# Changing a nanobody against a bacterial SCP2 domain-containing protein

The target is a bacterial SCP2 domain-containing protein: MAENVMRLLDRIPAVYAANDSLMRRARRARLTFLLEADQVGRLVTLDCGRLAIRAVSGPMDGWDFALRAKSEAWMDHWKEMPSPDASDILGMARYGRMRIEGNFLPLMQHLQIVKDIVALPRCAA

The starting nanobody, numbered sequentially along its chain, is: QVQLVETGGGLVQAGGSLRLSCATSGFPFDVFTMGWYRQAPGKERELVASITSGGSTEYADSVKGRFTISRDNAKNTISLEMNSLKPDDTAVYYCNIAGSNPRSRRNWGQGTQVTVSS

Predicted structure:
């Protein structure tokens, strides 16, 4: 389950690079965030419009904020028609399908960009 | 301008109970996992309890079974019910969003002192 989520997350950089509108909107963002499914994680870095993703390599890794969910919740979010409690990451937190932790300010400053990046695997089917 | 105001601390004998409260403002409280931290003299802040937006809780082993965290999303508050208090529970208690940097002074309240005498 988590390996399927990680394979889909690993497609984000390619889908992002093909999205000129999103790249333009993200050009001023500088942040690192954790995406975790069932205790397996990926770090996403966004810097001057460049997006990279890598596996968490050790306890010295840091991030600004974390989005943590079970694999099935991530897979629901990426359906063509997600369940109402999985369509929006803030809603997922309110419905108990996601934990949002860490520094709220960079998340809120770039919220729509983060939502759009996190939704990119929907396009990579 | 995150604001975190902790209240309810005090001096209590071992075996006693206290209830801490934390009023929050300045962030979307209902979507974040919240936590209670404590800091004893000469030590780093440590997370002792956390509660998700949906109400799921986790506790440090040292307080499990004795402490209960709860939240009220309508009032933007979290609480910590502390029972069977021990001298080792003596610390300043702070609330914050879970995953906040425990060494940073940014975005922390003043805390509330809990002192447990033998």
């Amino acid at each position: 389950m988590a390996e399927n989520v990680m394979r889909l997350l690993d497609r984000i950089p390619a889908v992002y690079a093909a999205n000129d509108s999103l790249m333009r909107r993200a050009r001023r963002a500088r942040l690192t965030f954790l995406l975790e499914a069932d205790q397996v994680g990926r770090l996403v870095t966004l810097d001057c419009g460049r997006l990279a993703i890598r596996a968490v390599s050790g306890p010295m890794d840091g991030w600004d904020f974390a989005l943590r969910a079970k694999s099935e919740a991530w897979m629901d979010h990426w359906k063509e028609m997600p369940s109402p409690d999985a369509s929006d990451i803030l809603g997922m937190a309110r419905y108990g399908r996601m934990r949002i932790e860490g520094n709220f300010l960079p998340l809120m400053q770039h919220l729509q960009i983060v939502k759009d990046i996190v939704a990119l695997p929907r396009c990579a089917a | 301008q995150v604001q975190l105001v902790e209240t309810g601390g005090g001096l209590v004998q071992a075996g006693g109970s206290l209830r801490l409260s934390c009023a929050t403002s300045g962030f979307p409280f209902d979507v974040f996992t919240m936590g209670w931290y404590r800091q004893a003299p000469g030590k780093e802040r440590e997370l002792v309890a956390s509660i998700t937006s949906g109400g799921s809780t986790e506790y440090a082993d040292s307080v499990k079974g004795r402490f209960t965290i709860s939240r009220d999303n309508a009032k933007n508050t979290i609480s910590l019910e502390m029972n069977s208090l021990k001298p080792d529970d003596t610390a300043v208690y702070y609330c914050n969003i879970a995953g906040s940097n425990p060494r940073s002074r940014r975005n922390w309240g003043q805390g509330t002192q809990v002192t447990v005498s033998s």

All structures and shifts in binding here come from a computer model's assessment of predicted interfaces, not from measurements.

1. F32Q/S53D causes a large predicted loss of affinity. In the starting binder, F32 of CDR1 rests against the target's hydrophobic I100, F104 and L107, while S53 of CDR2 grazes target A93 and R94. The variant cannot be placed reliably. Polar glutamine probably suits that greasy patch poorly, though the aspartate may contribute.

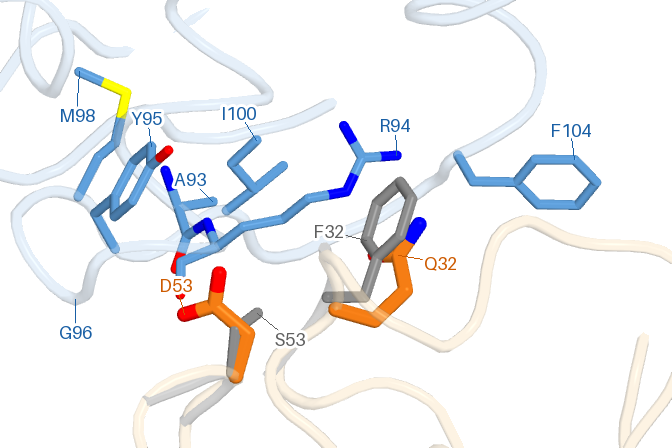
F32Q/S53D laid onto the earlier pose near target A93, R94, I100 and F104, with old side chains gray, new ones orange and target residues blue. In every panel, a dashed line is a polar contact in that particular model; some don't hold up in repeat predictions, and the text doesn't count them.

2. With V31M/T33Y, predicted affinity decreases sharply. In CDR1, V31 sits against target L90 and R94, and T33 touches target E101 while forming a backbone hydrogen bond with target I100. No convincing binding position emerges, perhaps because the larger side chains crowd this close approach.

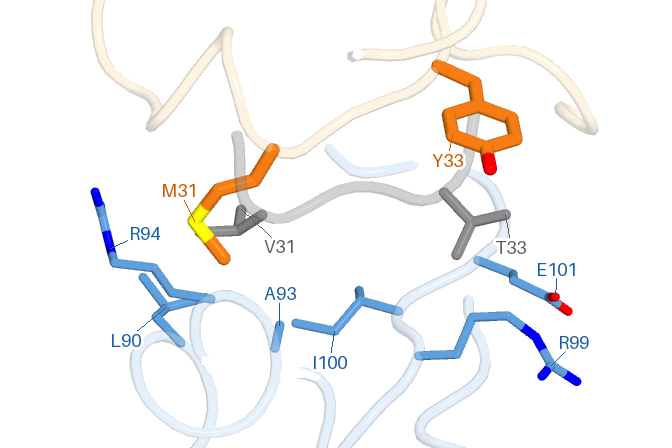
V31M/T33Y beside target L90, R94, I100 and E101.

3. F32G/G54A also gives a large predicted loss. Glycine removes the ring that meets target I100, F104 and L107, and alanine adds a methyl group where CDR2 skims target A93 and G96. The new pose is uncertain, but the missing ring seems the likelier cause.

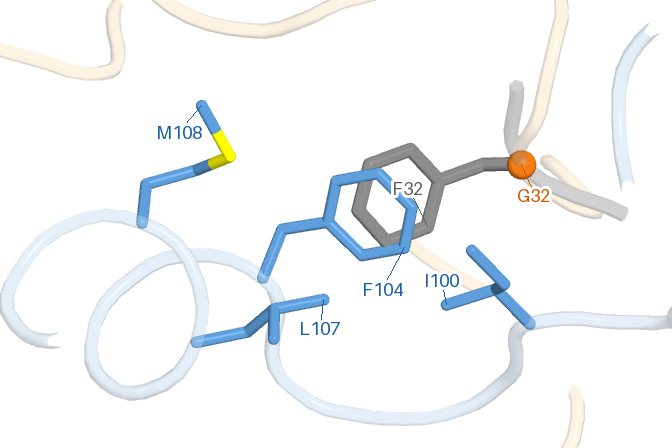
F32G with target I100, F104, L107 and M108.

4. G26N/S53N decreases predicted affinity steeply. Both original residues make only light contact, G26 of CDR1 with target F104 and S53 with target A93 and R94. Those contacts do not explain the loss, and the variant has no dependable pose to inspect.

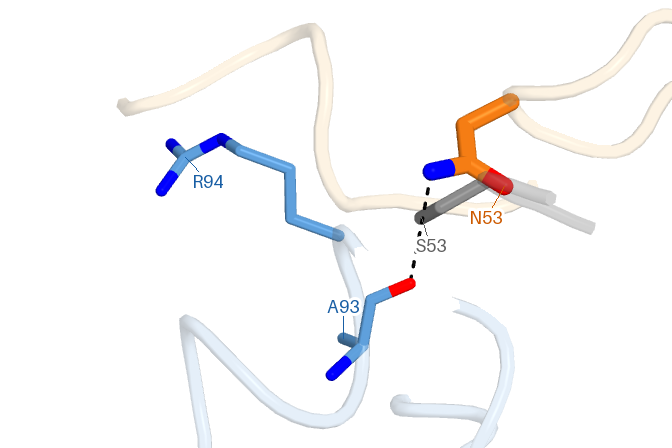
S53N next to target A93 and R94.

5. S53A/G54I leaves predicted affinity about the same. The new isoleucine settles against target G96, and the alanine still brushes target A93, but binder D30 loses its packing against target R94. The gain and loss may cancel, and the starting nanobody remains the best design so far.

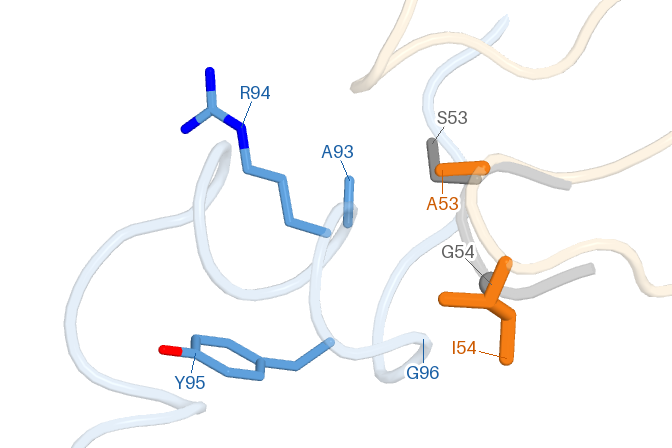
S53A/G54I alongside target A93, R94, Y95 and G96.

6. F27V/D30Y brings a large predicted loss. In CDR1, F27 lies against target F104, and D30 forms a salt bridge with target R94. The changes remove an aromatic ring from one site and a negative charge from the other, and either could explain why the binder's placement becomes uncertain.

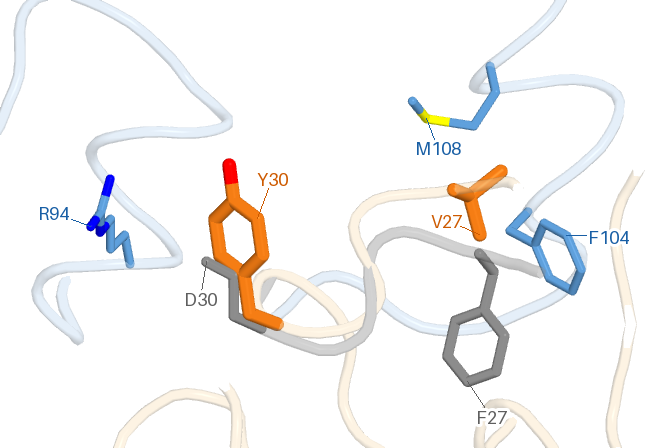
F27V/D30Y with target R94, F104 and M108.

7. After V31D/G99T, predicted affinity is far lower. Binder V31 originally meets target L90 and R94, while G99 in CDR3 just reaches target G102. No reliable pose results. Although aspartate might seem to suit the arginine, burying a charge beside leucine could be costly, and threonine may also constrain CDR3.

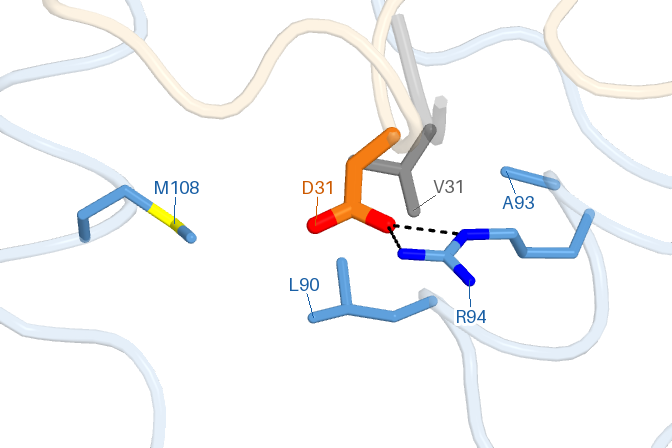
V31D near target L90, A93, R94 and M108.

8. V31P/A98S decreases predicted affinity. It replaces the valine against target L90 and R94, along with A98 of CDR3, whose backbone hydrogen bonds to that of target G102. Serine could in principle keep this bond, whereas proline may distort CDR1, but the modelled complex is too uncertain to tell.

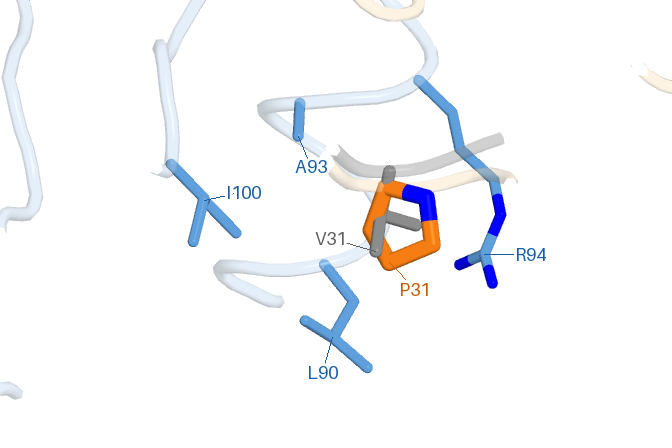
V31P among target L90, A93, R94 and I100.

9. F27L/D30S produces another large predicted loss. Leucine stays hydrophobic but lacks the ring that meets target F104, and serine cannot form a salt bridge with target R94. The pose is again unresolved. Together with step 6, this suggests that at least one of the original side chains is hard to replace.

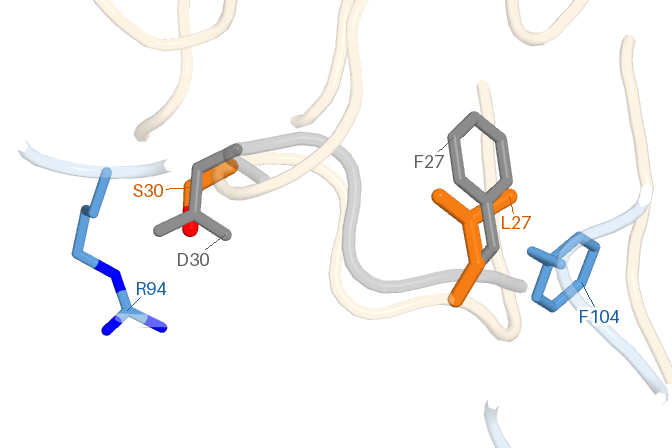
F27L/D30S beside target R94 and F104.

10. With T52S/G99P, predicted affinity increases. The smaller S52 in CDR2 keeps its contact with target R99, and the proline lightly touches target E101 and G102. Elsewhere, binder S53 gains a hydrogen bond to the backbone of target A93, binder S100 gains one to target W63, and F32 reaches target E101, although binder I97 leaves target F104. The loops may be settling differently, through either change or both. The pair carries forward as the best design so far.

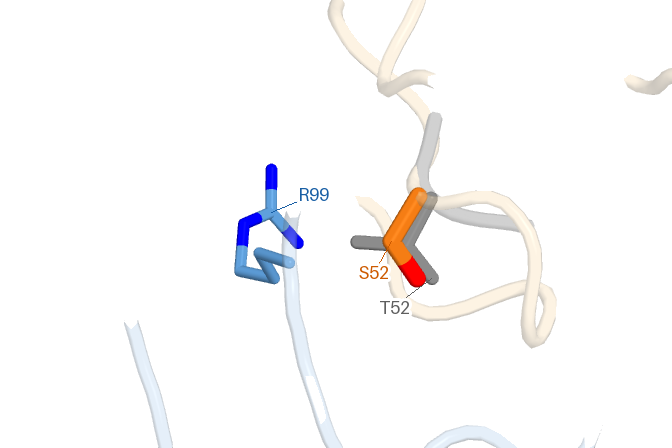
T52S next to target R99.

11. P28V/E58H leads to a large predicted loss. P28 in CDR1 nestles against target F104 and M108, and E58 in CDR2 grazes target R99. The variant finds no clear binding position. Losing proline may loosen the loop, while losing glutamate may weaken attraction to the arginine.

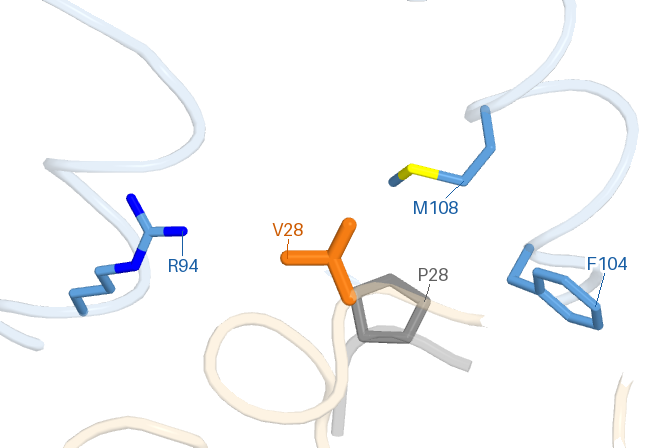
P28V with target R94, F104 and M108.

12. S52E/S56D lowers predicted affinity. E52 keeps the contact with target R99 and adds a salt bridge, but D56, also in CDR2, loses serine's faint touch on that arginine. Binder S53 now leans on target A93 without its hydrogen bond. The new charge pair apparently does not make up for what is disturbed around it.

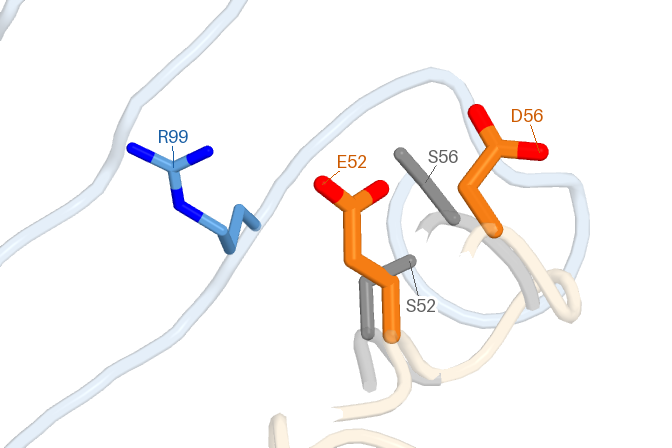
S52E/S56D beside target R99.

13. For F32D/R103Y, the predicted loss is large. Binder F32 contacts target I100, E101, F104 and L107, and R103 in CDR3 hydrogen bonds to the backbone of target P59. The new contacts cannot be trusted, but aspartate probably fits badly among hydrophobic residues and a glutamate. Losing the arginine may add to the cost.

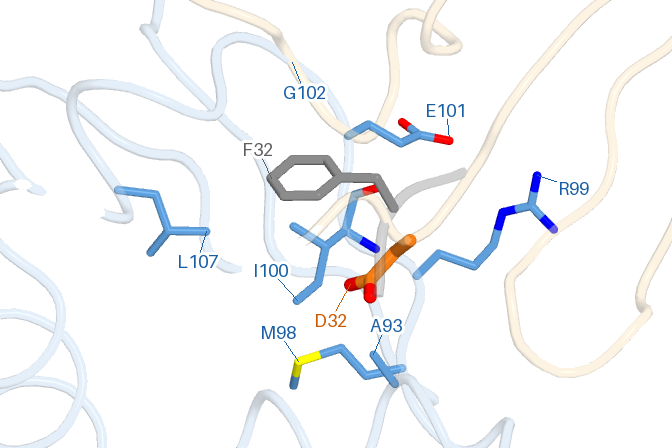
F32D laid onto the earlier pose near target I100, E101 and L107.

14. S52W/S53F sharply decreases predicted affinity. Binder S52 sits against target R99, and S53 hydrogen bonds to the backbone of target A93. With bulky aromatics replacing both, no credible pose appears, suggesting that this part of CDR2 has little spare room.

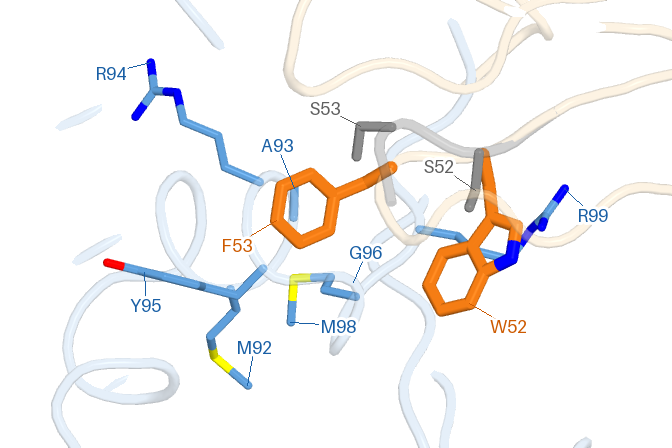
S52W/S53F laid onto the earlier pose near target A93, R94, G96 and R99.

15. S56V/S100T results in a large predicted loss. Binder S56 only skims target R99, but S100 in CDR3 hydrogen bonds with target W63 and R68 and fits against target W63, F65, A66 and E101. Threonine's extra methyl group might crowd that site, though the uncertain pose and the second change leave the cause open.

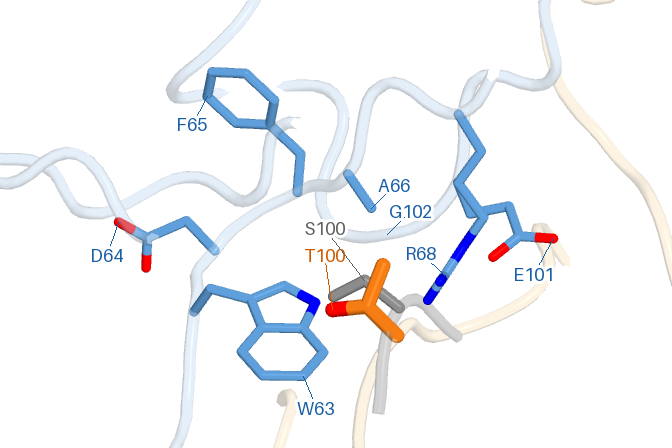
S100T among target W63, F65, A66, R68 and E101.

16. T33A/P99G yields a predicted gain. A33 keeps the backbone hydrogen bond with target I100 and rests against target R99 instead of E101. Binder position 99 returns to glycine, still brushing target E101 and G102. Binder I97 regains target F104, while F32 loses target E101 and S100 loses its hydrogen bonds to target W63. A smaller side chain may ease the fit against the target strand, and glycine may relax CDR3. Both changes are kept in the best design so far.

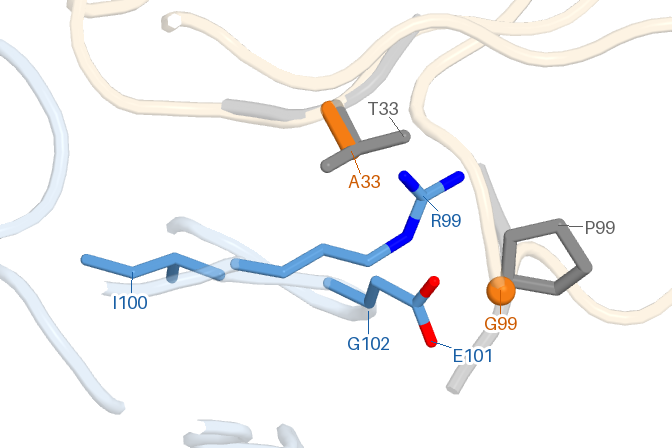
T33A/P99G along target R99, I100, E101 and G102.

17. With G26F/S56E, predicted affinity decreases greatly. F26 makes fuller contact with target F104 than glycine does, and E56 lightly touches target G96 and R99, where serine grazes only R99. These contacts do not explain the loss. Since step 4 also replaces G26, one possibility is that CDR1 needs glycine's backbone freedom.

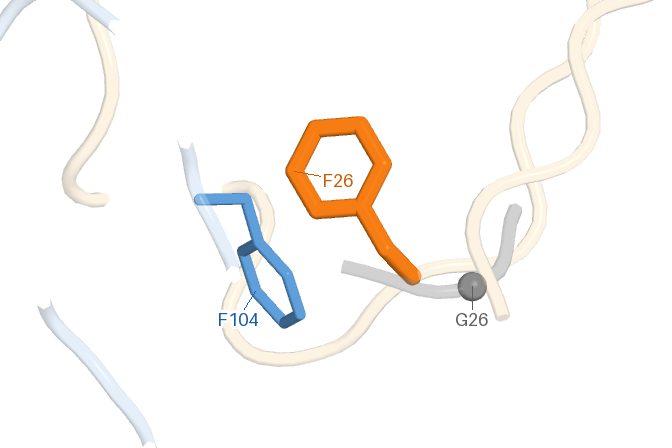
G26F next to target F104.

The best design overall comes from step 16 and differs from the start only by T33A/T52S, with a large predicted gain in affinity and a confidently modelled interface: QVQLVETGGGLVQAGGSLRLSCATSGFPFDVFAMGWYRQAPGKERELVASISSGGSTEYADSVKGRFTISRDNAKNTISLEMNSLKPDDTAVYYCNIAGSNPRSRRNWGQGTQVTVSS

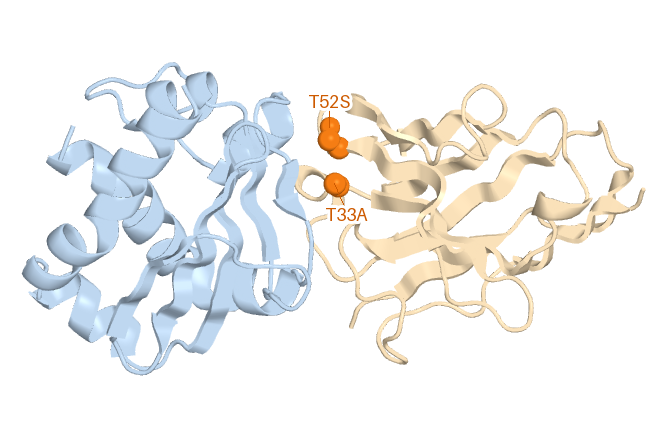
The final complex, with the target pale blue, the binder pale orange and side chains that differ from the start as orange spheres.

The predictions favor a binder that covers the target's hydrophobic patch with nonpolar side chains. Binder V2, F27, P28, F32 and I97 gather around target F104, with aromatics apparently preferred at 27 and 32. Beside them, binder V31 covers target L90, and D30 supplies a negative charge for target R94.

Along the target's 99 to 102 stretch, they favor small residues and backbone pairing: binder A33 bonds to target I100, and binder A98 to target G102. In CDR2, compact serines suit the site, with S50 and S52 meeting target R99 and S53 bonding to target A93.

They disfavor polar or charged replacements at binder positions 31 and 32, bulky residues at 33, 52 and 53, and replacing G26 or S56, even when the variant gains a contact. Because the changes come in pairs, each preference for a single position remains an inference.